# Nanobody mutations against a DUF3558 domain-containing protein

The target was a DUF3558 domain-containing protein from Pseudonocardiaceae.

Target sequence: MLAGVVIAVVAGCSPGETGGDPRPATSEARATSESAEPTESKPSRPKEIKLDGVQPCSTLTTAQQGELKIDEARDRELDVLNNGEPAPTCRFRANGATLFSYNVSLVVGEGIEYWEGGSNLDVDAKTVAGFAAYQYKLSGTSEGYCSYAVDVADKEQVIVQFLPIGEGFTQDQMCQNAAKGAESVLATLQTLK

Starting nanobody, numbered sequentially along the chain: EVQLVESGGGTVQPGGSLRLSCEVSGTIRNIYYAGWDRQAPGKQRELVATIFGNGNTRYADSVKGRFAISRDKDKNTVYLEMNNLKPEDTAVYYCDVFVGLAGSGRQVWSWGQGTQVTVSS

Here is the predicted structure of the unmutated complex.
């Protein structure tokens, strides 16, 4: 077991390999490093909708507002994530026989992954007009609201909240209304962009 | 339920000052938004001033430097100090809040019926 064994190992493999195939896609292990090619879990979007320049109160057409019984729309800014960064928001309100509001907030700088860490919320994965979304609501109560956060672009989301005024809605009704509002908003957004 | 009582409107001369108040009743956990809008006859409603839960404020360009929004957390009251008033400030002013209720955590929009501000010589 002479030094020759060591030398032969090293020398024997180098340039002669040039005749050897170039590397098995060493590229393989190596080029396609597992760590360099992480398993992506981002959902596919039918379309990327960047929210810059979108006016919040233009996210529902007059016809859609009528179908949802909305008769008032007002521009606001709302810290909808409670993180100190207000988002452009439209409050769409129904002032008829049943009182309620939809808030539509246009959030940039934070994607729907934000909701994956909620502790006092029930968060469920959903789809809105083919876009990935989270439905979220308060845990342990049938009161409050129901919201959809829709994945429209990298680090951007549209949040549609349904908020009853007073009583008269079950949690299931609030979430059905929020879903309907989110579908309508997404239908309109796709025509604006 | 959340109720709003607006006060402090009236008639003043150009250059005068008014302080509007909006008292919010109910047990409130968080204020996400509080603001003042105004609407002159025949005009669209205009956002005038906003104060957010973190204390940051924003103003319409037409009032910046003349108006100041603030709140008193102990009294659940939102104020609009209006200084150097001009005829174009004549409008009905509306207080508007988006809050979380204590206990249930329910989020509620609420607004007042408005208070008239008239600036005339």
């Amino acid at each position: 077991m002479l030094a020759g064994v060591v030398i032969a190992v090293v020398a024997g493999c180098s340039p002669g390999e040039t005749g050897g195939d170039p590397r098995p896609a060493t590229s393989e292990a190596r080029a396609t490093s597992e760590s360099a090619e992480p398993t992506e879990s981002k959902p596919s979007r039918p379309k990327e909708i960047k929210l810059d320049g979108v006016q919040p109160c233009s996210t529902l057409t007059t016809a859609q507002q009528g179908e949802l019984k909305i008769d008032e729309a007002r521009d606001r800014e709302l810290d909808v994530l409670n993180n100190g960064e207000p988002a452009p928001t439209c409050r769409f309100r129904a002032n008829g026989a049943t009182l309620f509001s939809y808030n539509v907030s246009l959030v940039v700088g934070e994607g729907i992954e934000y909701w994956e860490g909620g502790s006092n919320l029930d968060v469920d994965a959903k789809t809105v007009a083919g876009f990935a979304a989270y439905q979220y609501k308060l845990s342990g109560t049938s009161e409050g609201y129901c919201s959809y956060a829709v994945d429209v672009a990298d680090k951007e989301q549209v949040i549609v909240q349904f908020l009853p005024i007073g009583e008269g809605f079950t949690q299931d009704q609030m979430c059905q209304n929020a879903a309907k509002g989110a579908e309508s908003v997404l239908a309109t957004l796709q025509t604006l962009k | 339920e959340v109720q709003l009582v607006e006060s402090g409107g009236g008639t003043v001369q150009p250059g005068g000052s008014l302080r509007l108040s909006c008292e919010v009743s109910g047990t409130i956990r968080n204020i996400y938004y509080a603001g003042w809008d105004r609407q002159a006859p025949g005009k669209q409603r205009e956002l005038v001033a906003t104060i957010f839960g973190n204390g940051n404020t924003r103003y319409a360009d037409s009032v910046k430097g003349r108006f100041a929004i603030s709140r008193d957390k102990d009294k659940n009251t939102v104020y609009l100090e209006m200084n150097n008033l001009k005829p174009e400030d004549t409008a009905v002013y509306y207080c508007d809040v988006f809050v979380g209720l204590a206990g249930s955590g329910r989020q509620v929009w609420s607004w007042g019926q408005g208070t008239q501000v008239t600036v005339s010589s």

All structures and binding effects here are computed predictions that would need testing in the laboratory.

## Gln107→Thr

Gln107→Thr in the nanobody's CDR3 was predicted to weaken binding relative to the starting design. Glutamine had rested against the target's Tyr145 and hydrogen-bonded to its Gln161. Threonine may have been too short to reach them, although this candidate could not be placed reliably on the target.

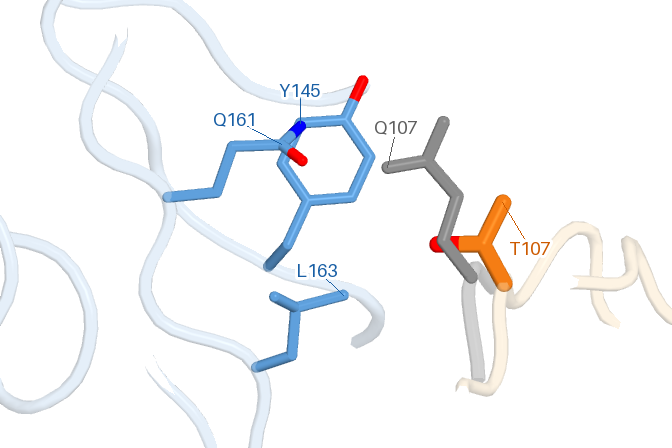
Gln107→Thr overlaid on the earlier pose near target Tyr145, Gln161 and Leu163, with the old side chain gray, the new one orange and target residues blue. These views use one predicted model apiece and draw its polar contacts as dashes; only those that persist from model to model count as bonds in the text.

## Tyr33→Gly

Tyr33→Gly in CDR1 left the modelled interaction about as strong as before. Tyrosine had lain against target Arg76 and Glu77, whereas glycine only grazed Leu78. The pose shifted, and the nanobody's Tyr32 gained contact and a hydrogen bond with target Asp21, perhaps offsetting the missing ring. The starting design remained the current lead.

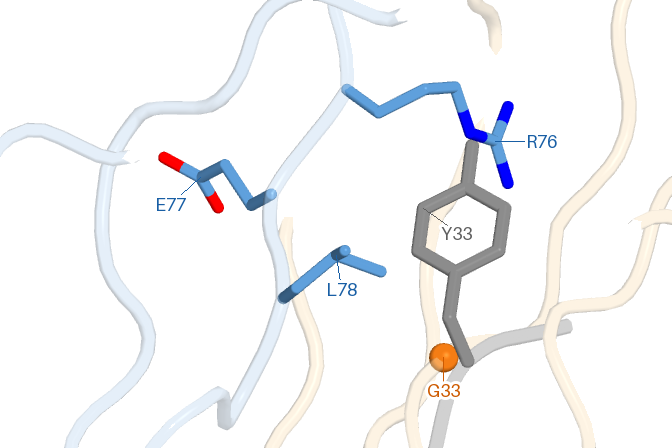
Tyr33→Gly beside target Arg76, Glu77 and Leu78.

## Phe98→Tyr

With Phe98→Tyr in CDR3, the modelled interaction got much stronger, and this candidate became the current lead. Tyrosine kept phenylalanine's contacts with target Leu78 and Leu163 and added a hydrogen bond to Gln161. The pose shifted, and the nanobody's Trp109 lost its hydrogen bond to target Asn103. Tyrosine probably suited the site by offering a ring to the leucines and a hydroxyl to the nearby amide.

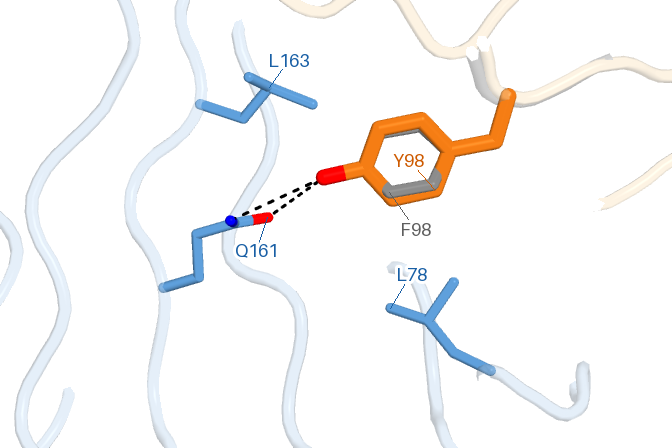
Phe98→Tyr with target Leu78, Gln161 and Leu163, the old nanobody overlaid on the new pose.

## Tyr33→Arg

Tyr33→Arg was predicted to weaken binding sharply. In the current lead, this CDR1 tyrosine lay against target Arg76 and hydrogen-bonded to it. A second positive charge there may have been repelled, but the candidate's pose was too uncertain to confirm this.

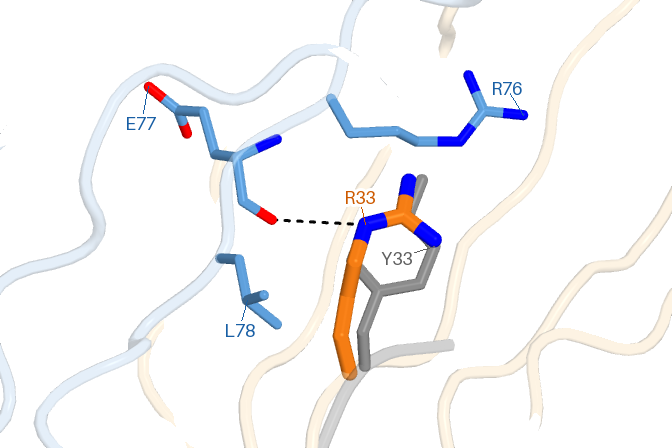
Tyr33→Arg near target Arg76, Glu77 and Leu78.

## Tyr32→Lys

Tyr32→Lys in CDR1 was predicted to strengthen binding and was carried forward alongside Tyr98. Tyrosine had simply leaned on target Asp21. Lysine formed a salt bridge with that residue and hydrogen bonds to the backbone of Gly19 and Gly20, while the nanobody's Trp109 gained contact with target Leu78. A flexible, positive side chain seemed a good match for an acidic stretch with exposed backbone.

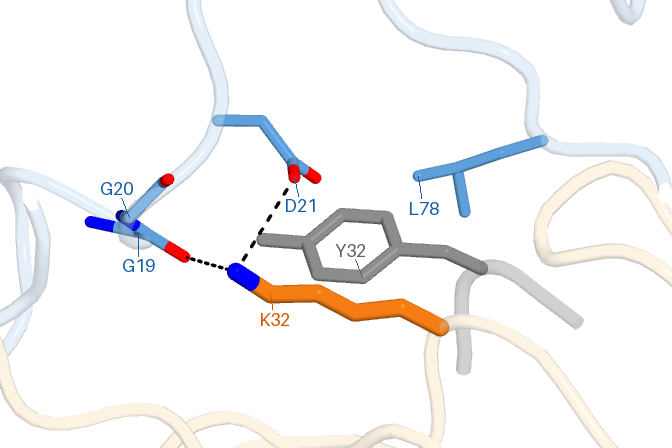
Tyr32→Lys with target Gly19, Gly20, Asp21 and Leu78.

## Phe52→Glu

The modelled interaction got far weaker with Phe52→Glu in CDR2. Phenylalanine had covered target Glu77 and Pro86. No dependable pose emerged, but replacing a nonpolar ring with a negative charge beside Glu77 could have both cost packing and introduced repulsion.

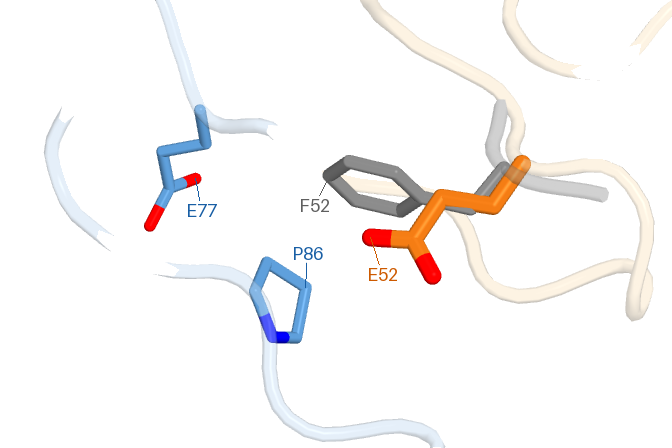
Phe52→Glu overlaid on the earlier pose near target Glu77 and Pro86.

## Phe52→Leu

Phe52→Leu was predicted to bind much more weakly than the current lead. Leucine still met target Pro86 but no longer reached Glu77, against which the nanobody's Arg58 now settled. Nanobody Trp109 regained its hydrogen bond to target Asn103, but Tyr98 lost its bond to Gln161, Asp37 its salt bridge to Arg74, and Arg106 its contact with Glu143. Hydrophobicity alone apparently could not replace the broad, flat ring.

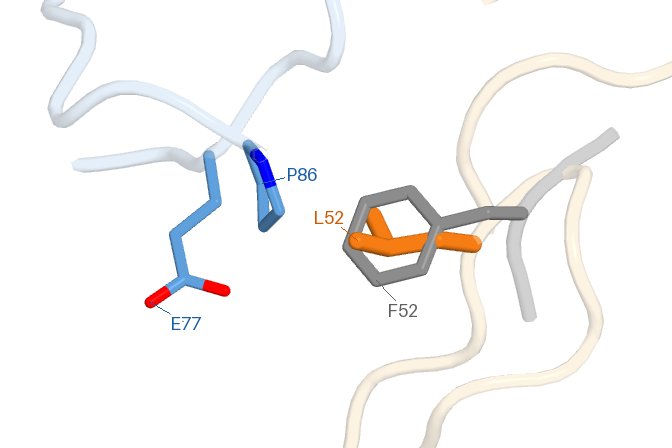
Phe52→Leu beside target Glu77 and Pro86.

## Tyr33→Ile

Tyr33→Ile made the modelled interaction much weaker. Isoleucine sat against target Leu78 instead of Arg76. Despite new contacts elsewhere, nanobody Tyr98 lost its hydrogen bond to target Gln161, and Asp37 its salt bridge to Arg74. Since glycine had been tolerated in the starting design, loss of the ring was an incomplete explanation. The branched side chain may have disturbed the fit, or Tyr33 may have mattered more in the newer pose.

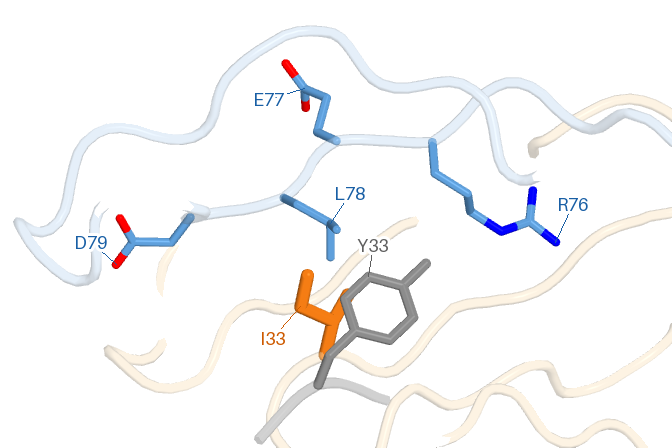
Tyr33→Ile near target Arg76, Glu77, Leu78 and Asp79.

## Arg58→Leu

A large weakening of binding was predicted for Arg58→Leu in CDR2. Arginine had formed a salt bridge with target Glu77, which a nonpolar leucine could not supply. That loss was the likely cause, though the candidate's position on the target was uncertain.

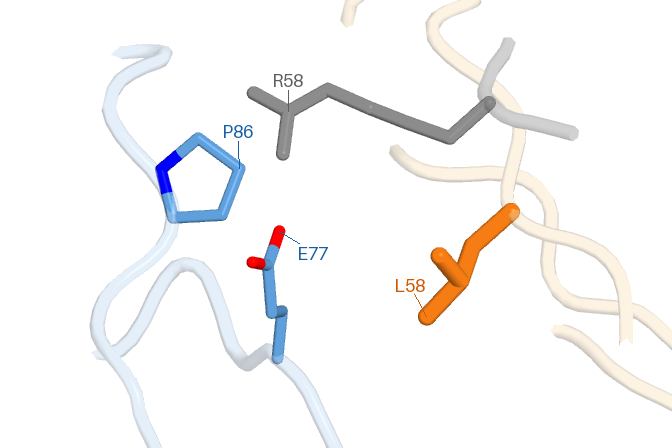
Arg58→Leu near target Glu77 and Pro86.

## Gln107→Ser

Gln107→Ser was predicted to weaken binding greatly. In the current lead, glutamine touched target Gly20 and Tyr145 and hydrogen-bonded to the Gly20 backbone. Serine only brushed Leu163. The pose shifted and some contacts formed elsewhere, but nanobody Trp109 lost a backbone hydrogen bond to target Arg93, and Trp111 left Arg91. As with threonine, a short polar side chain seemed to lack the necessary reach.

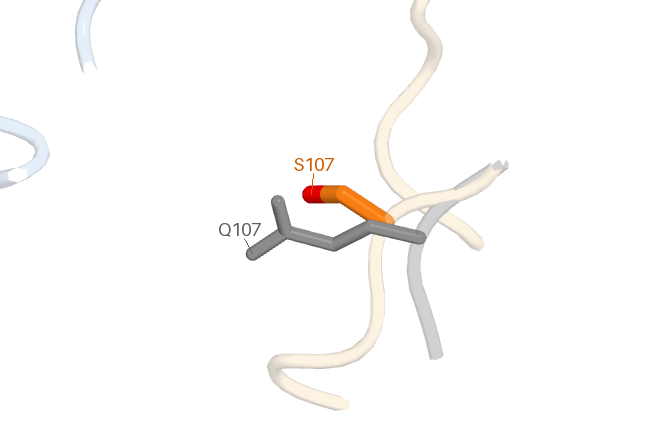
Gln107→Ser, with the old nanobody overlaid on the new pose and no target residue close enough to draw.

## Gly105→Arg

With Gly105→Arg in CDR3, the modelled interaction became considerably weaker. Glycine had only skimmed target Leu138, Thr141, Glu143 and Gly144. Arginine contacted Gly20 and Leu138, hydrogen-bonded to the Ser139 backbone, and bonded to Glu143 through its own backbone.

There were other gains too, but nanobody Gln107 left target Tyr145, Trp109 lost its backbone bond to Arg93, and Trp111 left Arg91. Accommodating a large side chain may have displaced more valuable contacts along the loop.

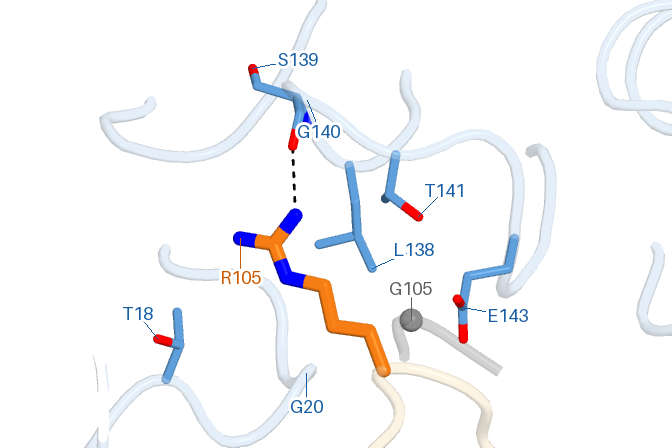
Gly105→Arg among target Thr18, Gly20, Leu138, Ser139, Gly140, Thr141 and Glu143.

## Arg29→Asn

Arg29→Asn in CDR1 made little difference to predicted binding and was not kept. Arginine had rested on target Gly19, while asparagine made only glancing contact with Thr18 and Gly19. Neither the charge nor the length of this side chain appeared to contribute much.

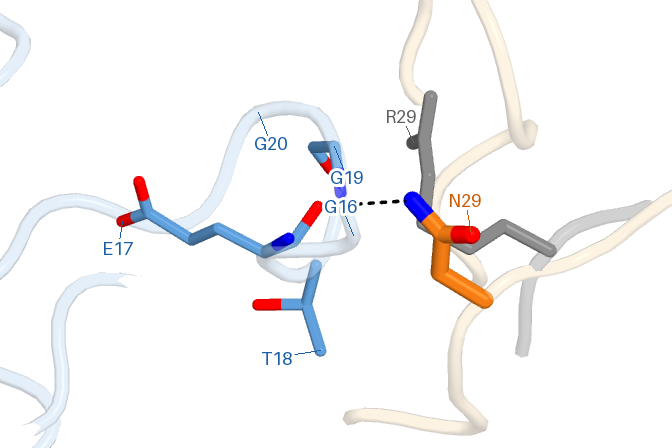
Arg29→Asn beside target Gly16, Glu17, Thr18, Gly19 and Gly20.

## Phe52→Ile

The modelled interaction was much weaker for Phe52→Ile. Like leucine, isoleucine kept target Pro86 but lost Glu77. Nanobody Asn54 gained a hydrogen bond to the target's Gly84 backbone, while Asp37 lost its salt bridge to Arg74 and Trp109 its backbone bond to Arg93. The similar results for both aliphatic residues suggested that the site favored a ring wide enough to span Glu77 and Pro86.

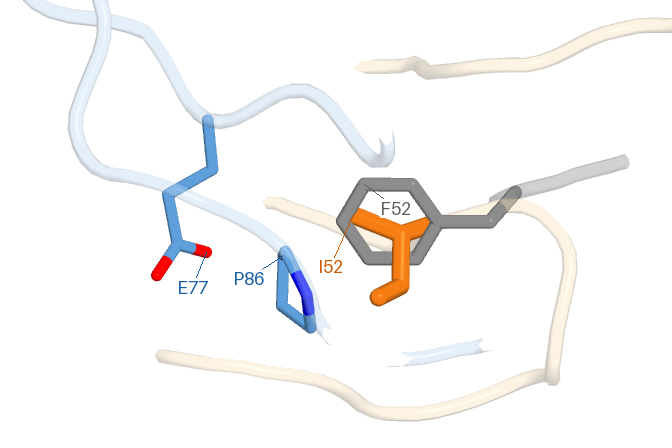
Phe52→Ile beside target Glu77 and Pro86.

## Ser110→Asn

Ser110→Asn in CDR3 made the modelled interaction stronger and joined Lys32 and Tyr98 in the current lead. Serine had scarcely reached target Arg93. The longer asparagine hydrogen-bonded to it and also met Ile165, its amide plausibly suiting arginine's hydrogen-bond donors. Nanobody Asp37 lost its salt bridge to target Arg74 here too, so that loss alone was unlikely to explain the earlier setbacks.

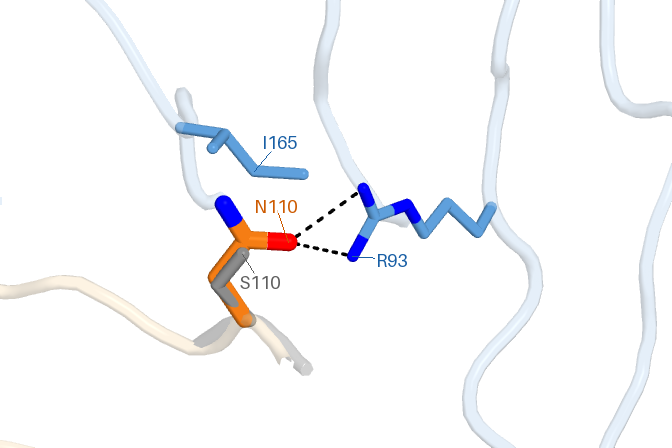
Ser110→Asn with target Arg93 and Ile165.

## Arg58→Ser

Arg58→Ser was predicted to weaken binding substantially. The CDR2 salt bridge to target Glu77 disappeared, and the short, neutral serine made no lasting contact with the target. A hydrogen bond gained between nanobody Tyr33 and target Arg76 apparently could not compensate.

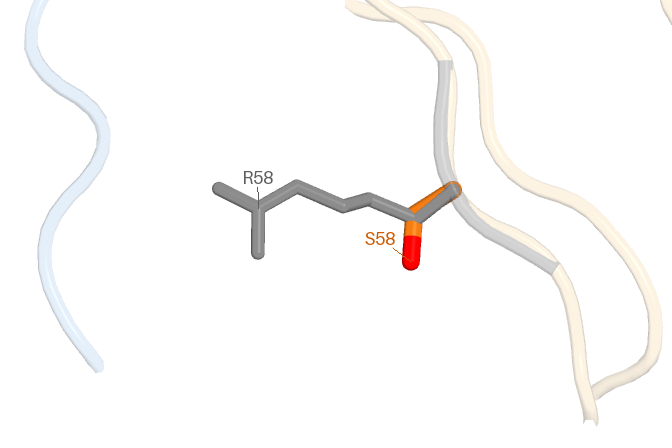
Arg58→Ser, with the old nanobody overlaid on the new pose and no target residue near enough to show.

## Arg58→Asp

Under Arg58→Asp, the modelled interaction got far weaker. The mutation replaced target Glu77's salt-bridge partner with a like charge, and no reliable pose was found. Repulsion was possible, but the neutral replacements had also fared badly, pointing to loss of the long, positive side chain as the shared cause.

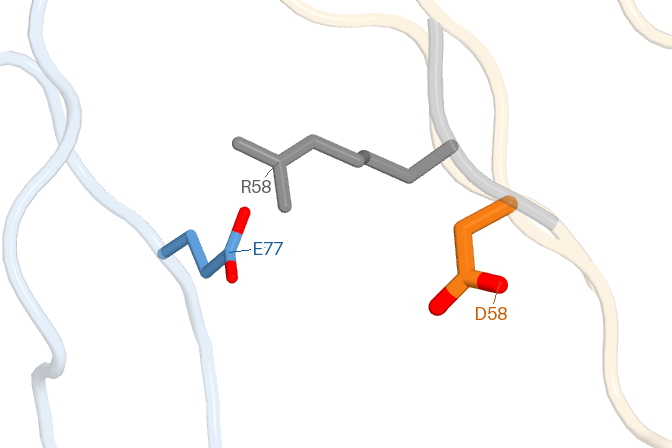
Arg58→Asp near target Glu77.

## Gly105→Asp

Gly105→Asp was predicted to weaken binding markedly. Where glycine had only lightly touched the target, aspartate pressed against Leu138 and Thr141 and hydrogen-bonded to Thr141. Nanobody Asn110 lost contact with target Ile165, but the contacts did not fully explain so large an effect. With both charges unfavorable here, glycine's small size or backbone freedom may have been what mattered.

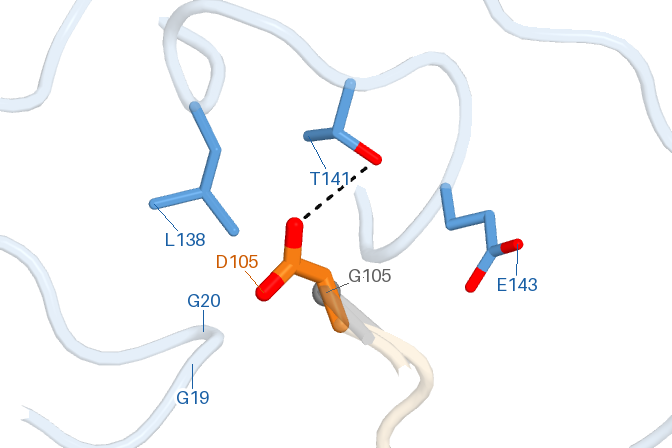
Gly105→Asp among target Gly19, Gly20, Leu138, Thr141 and Glu143.

## Final design

The best candidate overall carried Tyr32→Lys/Phe98→Tyr/Ser110→Asn. It had a confidently modelled interface and was predicted to bind much more strongly than the starting nanobody.

Final sequence: EVQLVESGGGTVQPGGSLRLSCEVSGTIRNIKYAGWDRQAPGKQRELVATIFGNGNTRYADSVKGRFAISRDKDKNTVYLEMNNLKPEDTAVYYCDVYVGLAGSGRQVWNWGQGTQVTVSS

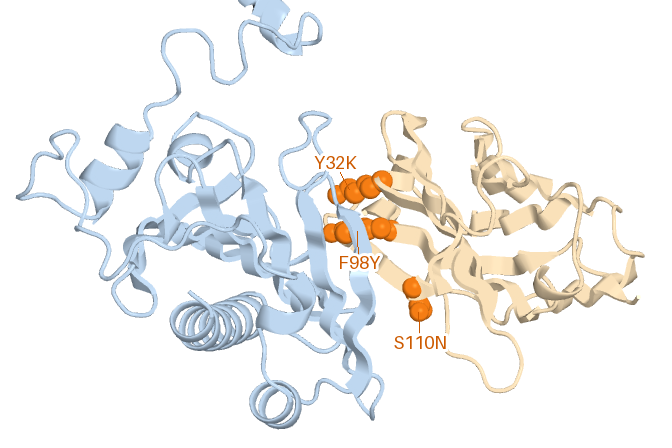
The final complex, with the target pale blue, the nanobody pale orange and the side chains that differ from the start as orange spheres.

## What the predictions favored for this target

The predictions favored aromatic and acidic side chains against the target's arginine-rich strands. Nanobody Trp109 lay across target Arg76, Leu78, Arg91, Asn103 and Leu163, and Trp111 covered Arg91 and Arg93. Nanobody Asp37 paired with target Arg76, and Asp96 with Arg76 and Arg91, while Arg106 bridged to Glu167 in a target loop. These nanobody positions were never mutated, so their importance was inferred from contacts alone.

Among the tested positions, the largest predicted gain came from tyrosine at 98, with its ring on target Leu78 and Leu163 and its hydroxyl at Gln161. Asparagine at 110 suited target Arg93. Lysine at 32 helped by apparently pairing with target Asp21, though that contact was not among the final model's main ones. The predictions also favored keeping phenylalanine at 52 over target Glu77 and Pro86, arginine at 58 opposite Glu77, the long, polar glutamine at 107 against Tyr145, and glycine at 105.

They disfavored aliphatic or acidic residues at 52, loss of the positive side chain at 58, short side chains at 107, charged ones at 105, and arginine or isoleucine in place of Tyr33. Extra contacts at a mutated residue did not by themselves improve predicted binding, and the mutations that helped added a well-matched polar interaction while preserving the main aromatic contacts.